Q: The target is a CxxH/CxxC protein from Paenibacillus: MTHLQQEELQTERDATGMYVVCKEHVELAIDMFVDEYEDAPDVVDLKETKFSDWDPPVKCKECEKKAEFLVV

The starting binder is a nanobody: EVQLLESGGGEVQPGGSLRLSCAASGFTFDGSSMHWYRQAPGKQREWVSTISPSGYTFYASSVKGRFTISRDNAKNTLYLQMSSLRAEDTAVYYCAKASYDPYTGRPYRYWGQGTLVTVKP

In silico complex, binder last:
């Protein structure tokens, strides 16, 4: 992957189809994903996953708690 | 080839119970998030429940407390135990596989053919 492709992937992850949330907001994130994209998201545990060229947000999108899951 | 086959649907009275099963093949089952969805006649498909590879469970508010999702990784089988069934639970229920590849950033999504659950008034 080139530097430009990596930056585009990071921007796409920040902009669309992706919710980074605490444990308490996973259900809300799934509901929002399904409402928007009409498809089944994955639920990825952030502590157990290494991402290529992406640093997940530290805080839940919906509150001030630590982010624990990616809904994508 | 990924295959998902739902079973266990049928007719039941209000307040009754059913257990749905989804037999999975063609992929590493224990590494995938698994989902149940449902679609009532004339309505859009609705999310019901999700179980992560680690076994965390999530539910739509409409079924929380009445439905239990589970998985048996040794048998490559996903389950939905439905209790306290209501007329509004009448729908075709679908099993779905979702996995996200964190290295490539690509999602994978597959659907079963569905099993009909009818709750008679």
């Amino acid at each position: 992957m080139t530097h430009l492709q990596q930056e585009e992937l990071q921007t796409e992850r920040d902009a669309t189809g992706m919710y980074v949330v605490c444990k308490e907001h996973v259900e809300l994130a799934i509901d929002m994903f399904v409402d928007e994209y009409e498809d089944a998201p994955d639920v990825v545990d952030l502590k157990e996953t290494k991402f290529s060229d992406w640093d997940p947000p530290v805080k839940c999108k919906e509150c001030e708690k630590k982010a624990e899951f990616l809904v994508v | 080839e990924v295959q998902l086959l739902e079973s266990g649907g049928g007719e039941v009275q209000p307040g009754g119970s059913l257990r749905l099963s989804c037999a999975a093949s063609g992929f590493t089952f224990d590494g995938s998030s698994m989902h149940w969805y449902r679609q009532a006649p004339g309505k859009q498909r609705e999310w019901v429940s999700t179980i992560s590879p680690s076994g965390y469970t999530f539910y739509a508010s409409s079924v929380k407390g009445r439905f239990t999702i589970s998985r048996d990784n040794a048998k490559n089988t996903l389950y939905l135990q439905m209790s306290s069934l209501r007329a509004e639970d009448t729908a075709v229920y679908y099993c779905a596989k979702a996995s996200y590849d964190p290295y490539t950033g690509r999602p994978y999504r597959y659907w079963g053919q569905g099993t009909l659950v009818t709750v008679k008034p």

A: Every structure and outcome here comes from computational prediction, and none is measured.

Q: Does A98G/S99T in the binder give the target a stronger partner?

A: No, a weaker one is predicted. In CDR3, A98 rests against target A40 and D42, while glycine only grazes D42. T99 gains a backbone hydrogen bond to target D42, but the binder shifts and loses framework contacts with target E27 and V34.

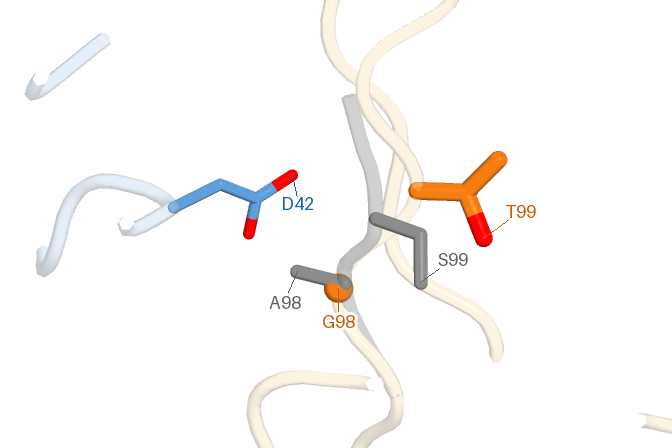
A98G/S99T beside target D42, with old side chains gray, new ones orange and target residues blue. The close-ups each come from a single predicted structure, whose polar contacts are dashed; the description keeps to bonds found in a majority of the models.

Q: Give me a call on H35V/P53A/A98V: keep, cut, or indifferent?

A: Keep; predicted binding improves, making this the parent sequence. V98 adds target P41 to its contacts with A40 and D42, so a branched side chain may fit that loop more snugly. V35 gives up a hydrogen bond to the target P41 backbone, and A53 makes no lasting contact. This design cannot separate their contributions.

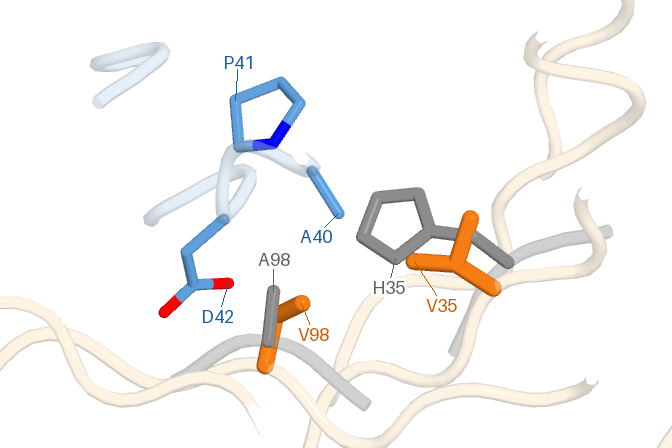
A98V and H35V with target A40, P41 and D42.

Q: Is V98H/P102L/R109F enhancing, neutral, or detrimental for affinity?

A: Strongly detrimental in the prediction, with no reliable placement of the binder. In the parent sequence, V98 touches target A40 to D42, P102 meets target T49 and F51, and R109 forms a salt bridge with target D39. Phenylalanine cannot supply that charge, which may be part of the cost.

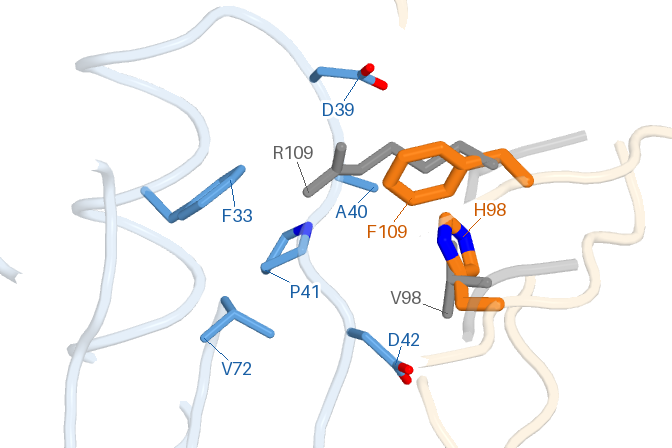
R109F and V98H near target F33, D39, A40 and D42.

Q: Does Y56G/P102L/Y103M tend to improve or spoil binding?

A: It is predicted to spoil it badly. Y56 in CDR2 lies against target K23 and F69, while P102 and Y103 cover the target loop at T49, F51 and S52. None of the replacements holds a steady contact, and the binder shifts.

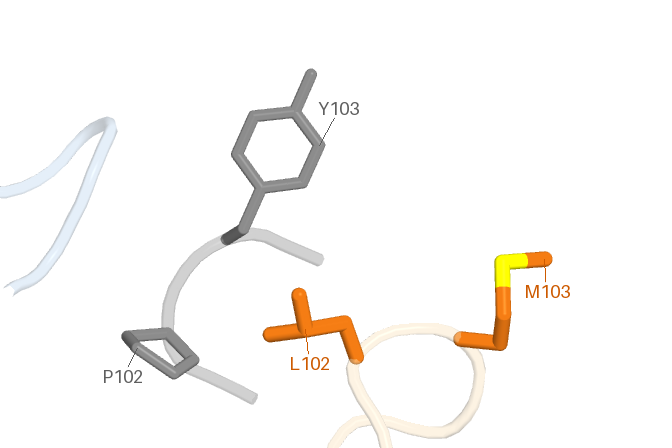
P102L and Y103M, with no target residue near enough to draw.

Q: Would S52Y/Y103W make a stronger partner than the parent sequence?

A: No, a far weaker one is predicted, with no dependable bound structure. Binder S52 just brushes target V43, and Y103 leans on target S52. Both replacements are larger, so crowding is possible, though no new contacts are available to confirm it.

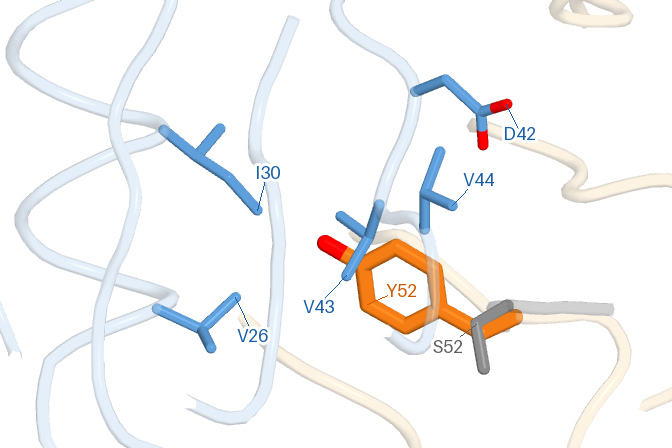
S52Y overlaid on the parent pose, near target V26, I30 and V43.

Q: Keep, cut, or indifferent on F58L/Y100F?

A: Cut; modelled binding worsens sharply and the pose becomes uncertain. F58 normally sets its ring against target V26, E27 and V43, while Y100 nestles among target D42, V44, F51, L70 and V72. These substitutions look conservative, yet losing the ring at 58, the hydroxyl at 100, or both appears costly.

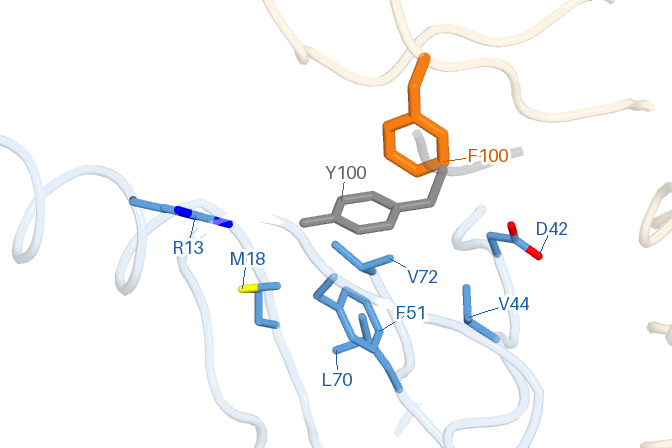
Y100F overlaid on the parent pose, among target D42, V44, F51, L70 and V72.

Q: How would you classify F58Y/S99G?

A: Strongly detrimental to predicted affinity. Y58 retains the old contacts and adds target I30, and position 99 still only grazes target D42, so the local contacts explain little. Elsewhere, P102 loses its backbone hydrogen bond with target S52, and Y100 its packing against target D42. Glycine might loosen CDR3.

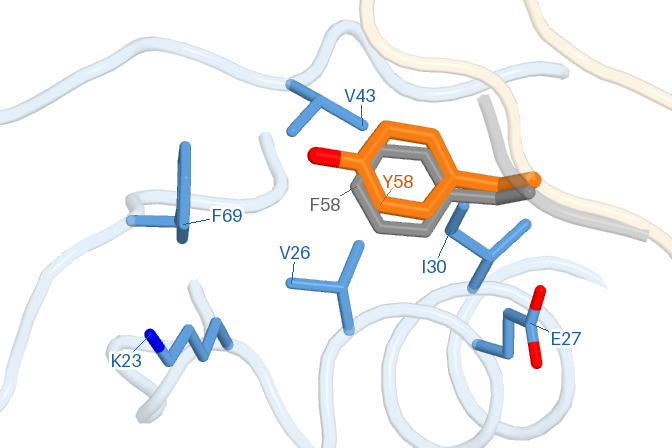
F58Y beside target V26, E27, I30 and V43.

Q: Is S33L/Y56D/S99T likely to improve binding or spoil it?

A: The prediction is that it spoils it severely. In CDR1, L33 trades serine's hydrogen bond to target D42 for contacts with target V43, D45, E48 and F69. D56 pairs with target K23 but approaches the like charge of target E68. T99 has no stable contact, and the binder moves.

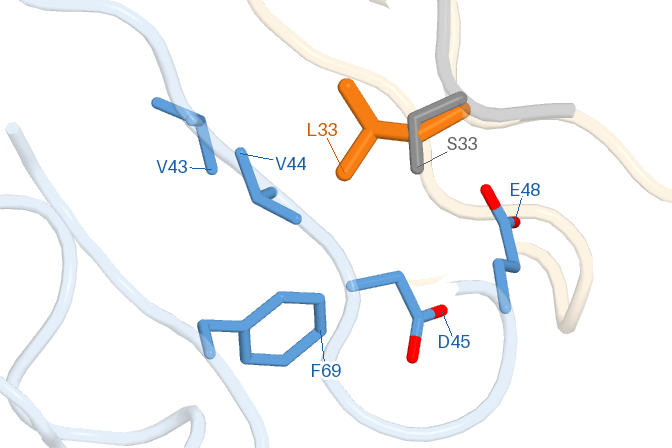
S33L near target V43, D45, E48 and F69.

Q: Could Y56W/F58K/R109F give the target a stronger partner?

A: No, a much weaker one is expected, and its position is unresolved. The substitutions alter two CDR2 aromatics that cover target K23, V26, E27, V43 and F69, and remove the arginine paired with target D39. Disturbing both regions may leave too little to anchor the binder.

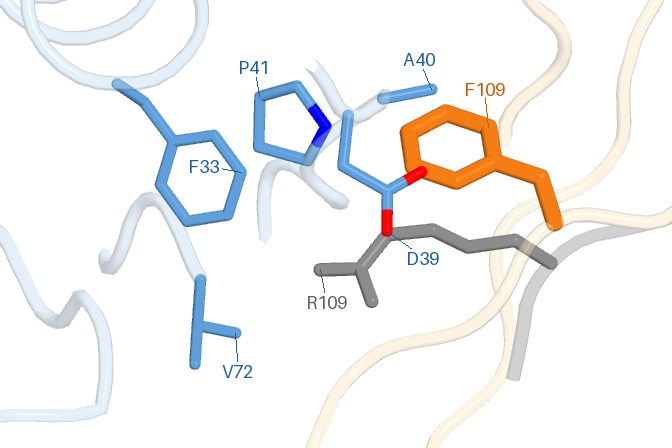
R109F overlaid on the parent pose, near target F33, D39, A40 and V72.

Q: What is your call on S54R/P107L?

A: Keep; computed binding improves, and this becomes the parent sequence. S54 hardly reaches the target, whereas R54 forms a salt bridge with target D45, despite the positive target K47 nearby. L107 settles against target V72 and makes a backbone hydrogen bond with target R13 as the pose shifts. Unlike proline, leucine has a backbone NH, which may help CDR3 pair with that strand. Either substitution could carry the gain.

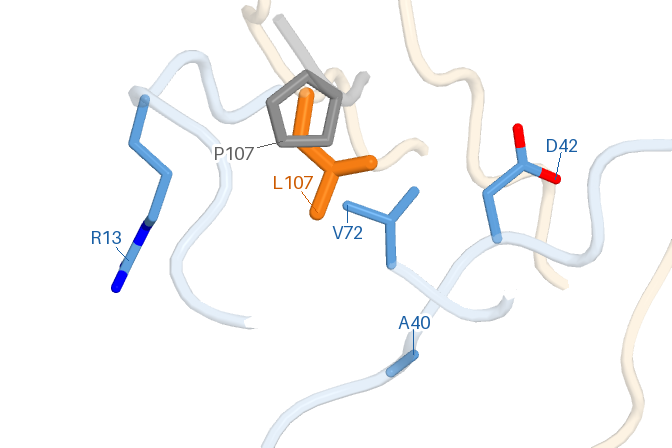
P107L with target R13, A40, D42 and V72.

Q: Enhancing, neutral, or detrimental: A53P/Y56E/V98A?

A: Detrimental, by a large predicted margin. A98 retains target D42 but lets go of A40 and P41, and binder W111 also loses target A40. E56 forms a salt bridge with target K23 but drops tyrosine's contact with target F69. Position 53 has no steady contact either way.

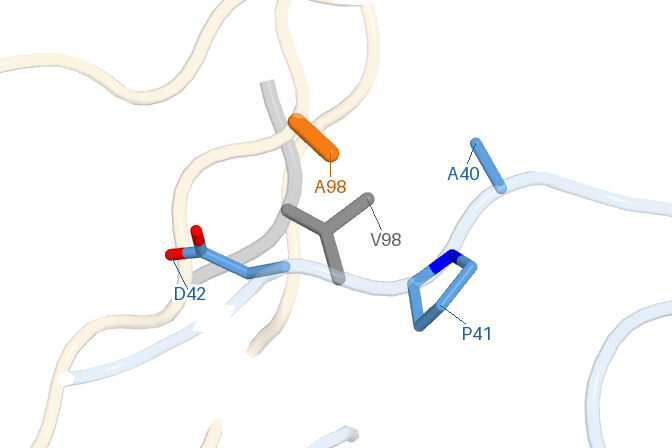
V98A beside target A40, P41 and D42.

Q: Does Y56E/V98A alone improve or spoil binding?

A: It tends to spoil predicted binding, though less severely. A98 again holds only target D42, and E56 merely skims target F69 in a shifted pose. Comparison with the previous design suggests that proline at 53 adds a penalty in this background, perhaps by constraining CDR2.

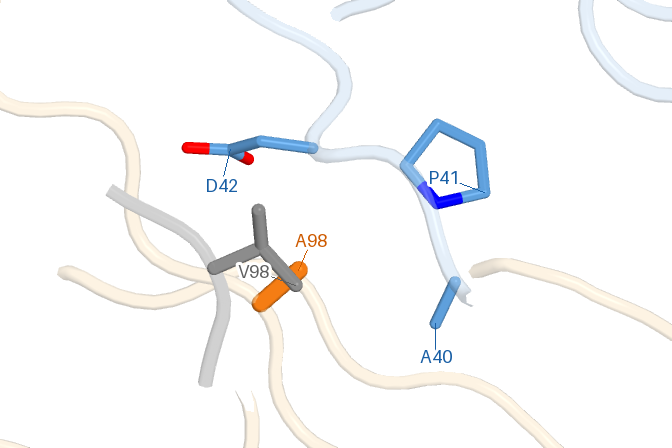
V98A and the target's A40, P41 and D42.

Q: Does the target get a stronger partner from S52T/Y56E?

A: No, a weaker one is predicted. T52 gains packing against target V43, but E56, while still touching target F69, loses target K23 and sits near the negative target D45. Repulsion may contribute here, although the feature shared by all the acidic replacements at 56 is loss of the tyrosine ring.

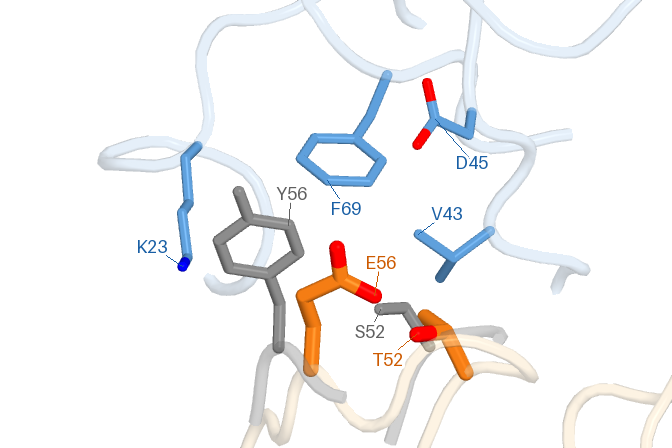
Y56E and S52T with target K23, V43, D45 and F69.

Q: Should V98H/R109H be kept or cut, or is it indifferent?

A: Cut; predicted binding falls steeply. H98 hydrogen bonds to the target A40 backbone but loses target P41. H109 touches target L9 and offers target D39 a hydrogen bond in place of a salt bridge, while the backbone link to target T11 disappears. Shorter and mostly uncharged, histidine seems a poor stand-in for arginine.

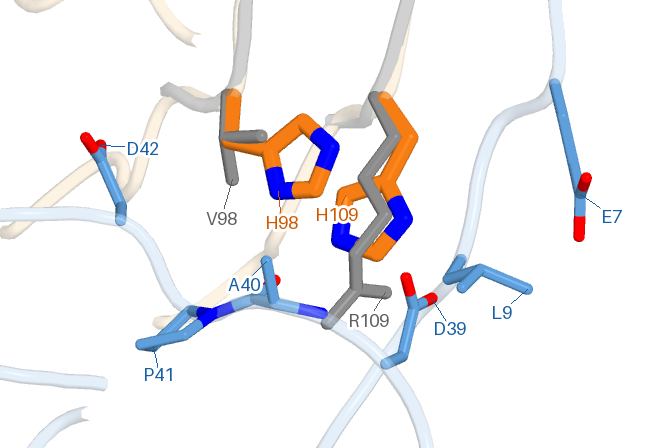
R109H and V98H near target L9, D39, A40 and P41.

Q: How does G105R/Y108S/R109E affect affinity?

A: It is predicted to be highly detrimental. In the parent sequence, G105 and R109 make backbone hydrogen bonds with target A15 and T11, and Y108 lies against target E12. The variant docks differently: R105 pairs with target E27, E109 pairs with target K47 instead of D39, and S108 has no lasting contact. New salt bridges apparently cannot replace the original CDR3 arrangement.

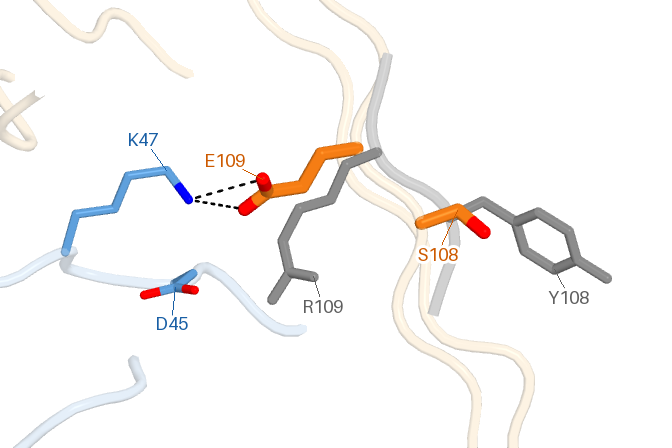
R109E and Y108S with target D45 and K47.

Q: Would V35H/Y103D tend to improve or spoil binding?

A: It tends to improve modelled binding, and both substitutions enter the parent sequence. D103 hydrogen bonds to target S52, where tyrosine only packs, so a small polar group may suit that loop. The restored H35 lightly touches target P41 and V43, and binder W47 gains contact with target D31. Neither substitution is tested alone.

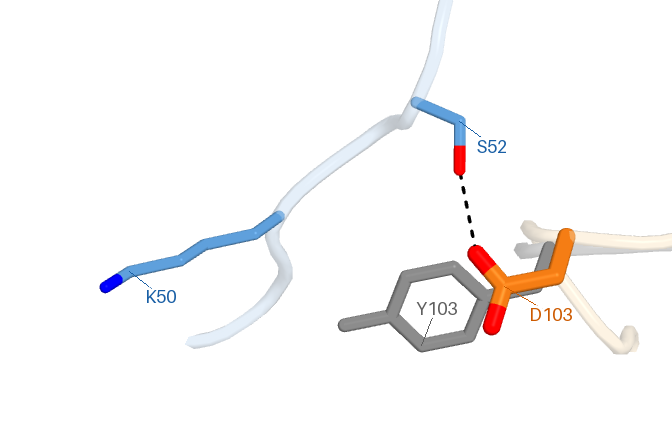
Y103D beside target K50 and S52.

Q: Is T50F/P102L a stronger partner than the parent sequence?

A: No, it is predicted to be far weaker, with no trustworthy pose. T50 already touches target V43, so phenylalanine may not fit. P102 rests on target T49 and F51, and its ring may brace CDR3. Every design with P102L fares badly, though always alongside other substitutions.

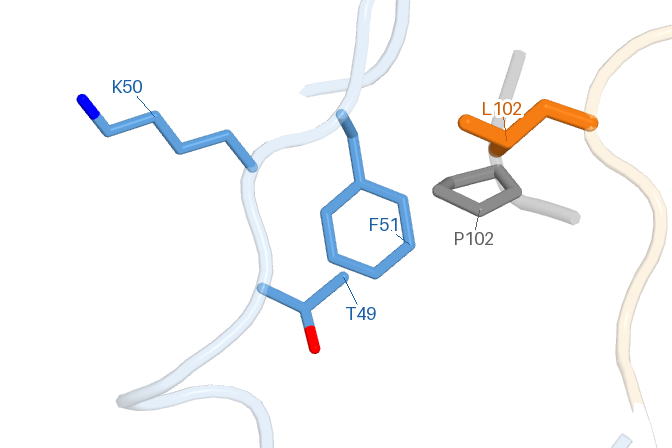
P102L overlaid on the parent pose, near target T49, K50 and F51.

Q: Give me a call on V98L/D103Y/L107Y.

A: Cut; expected binding drops greatly, and the binder cannot be placed reliably. V98 fits against target A40 to D42, D103 hydrogen bonds to target S52, and L107 meets target A15 and V72. All three replacements add bulk, possibly more than these sites accommodate.

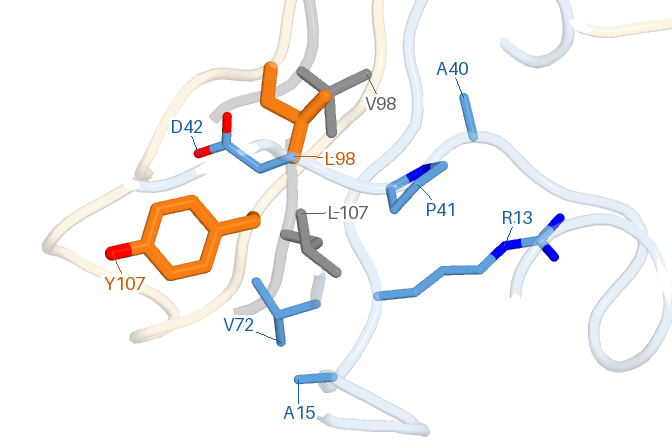
L107Y and V98L overlaid on the parent pose, near target R13, A15, A40, P41 and V72.

Q: Is F58G/V98K enhancing, neutral, or detrimental?

A: Strongly detrimental to computed affinity. Glycine removes the ring that covers target V26, E27 and F69. K98 reaches target D39 for a salt bridge and hydrogen bonds to the target A40 backbone, but gives up valine's packing. The binder shifts, and its W47 loses target E27 and I30.

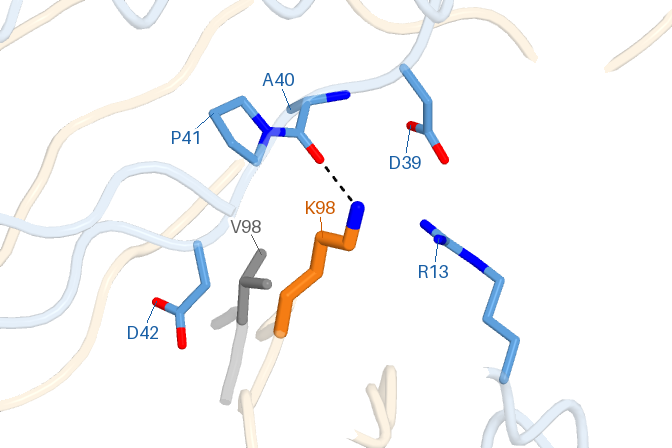
V98K near target D39, A40, P41 and D42.

Q: Which design is best overall?

A: The one carrying P53A/S54R/A98V/Y103D/P107L, with binder position 35 back at histidine. It is predicted to bind far better than the start, through a confidently modelled interface.

Its sequence is: EVQLLESGGGEVQPGGSLRLSCAASGFTFDGSSMHWYRQAPGKQREWVSTISARGYTFYASSVKGRFTISRDNAKNTLYLQMSSLRAEDTAVYYCAKVSYDPDTGRLYRYWGQGTLVTVKP

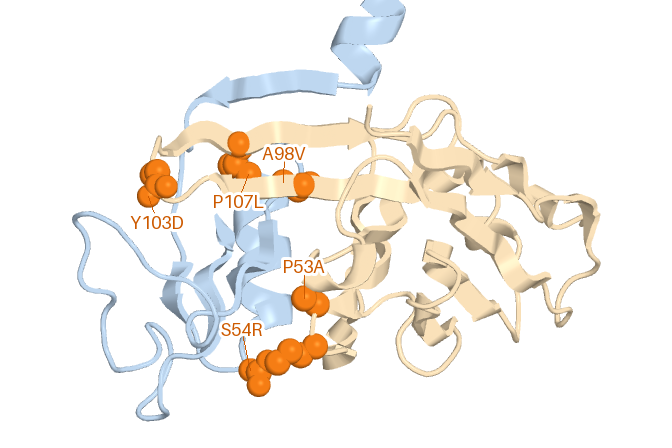
The whole final complex, with the target pale blue, the binder pale orange and side chains that differ from the start as orange spheres.

Q: What does this target want from a binder?

A: The predictions favor a closely fitted CDR3: valine at 98 against target A40 to D42, tyrosine at 100 among target V44, L70 and V72, proline at 102 on target T49 and F51, and arginine at 109 for target D39. They also favor aspartate at 103 beside target S52, and leucine at 107 within a stretch that makes backbone hydrogen bonds along target L9 to A15.

In CDR2, the preferred design has alanine at 53, arginine at 54 facing target D45, and the aromatics Y56 and F58 over target K23, V26, E27 and F69. Framework W47 covers the target helix at E27, I30 and D31.

The predictions disfavor designs with acids at binder position 56, lost rings at 56 or 58, bulky aromatics at 50 or 52, smaller or larger replacements for V98, or substitutions of P102 or R109. Since the substitutions come in groups, these preferences are inferences, but added salt bridges repeatedly fail to rescue designs that surrender existing packing.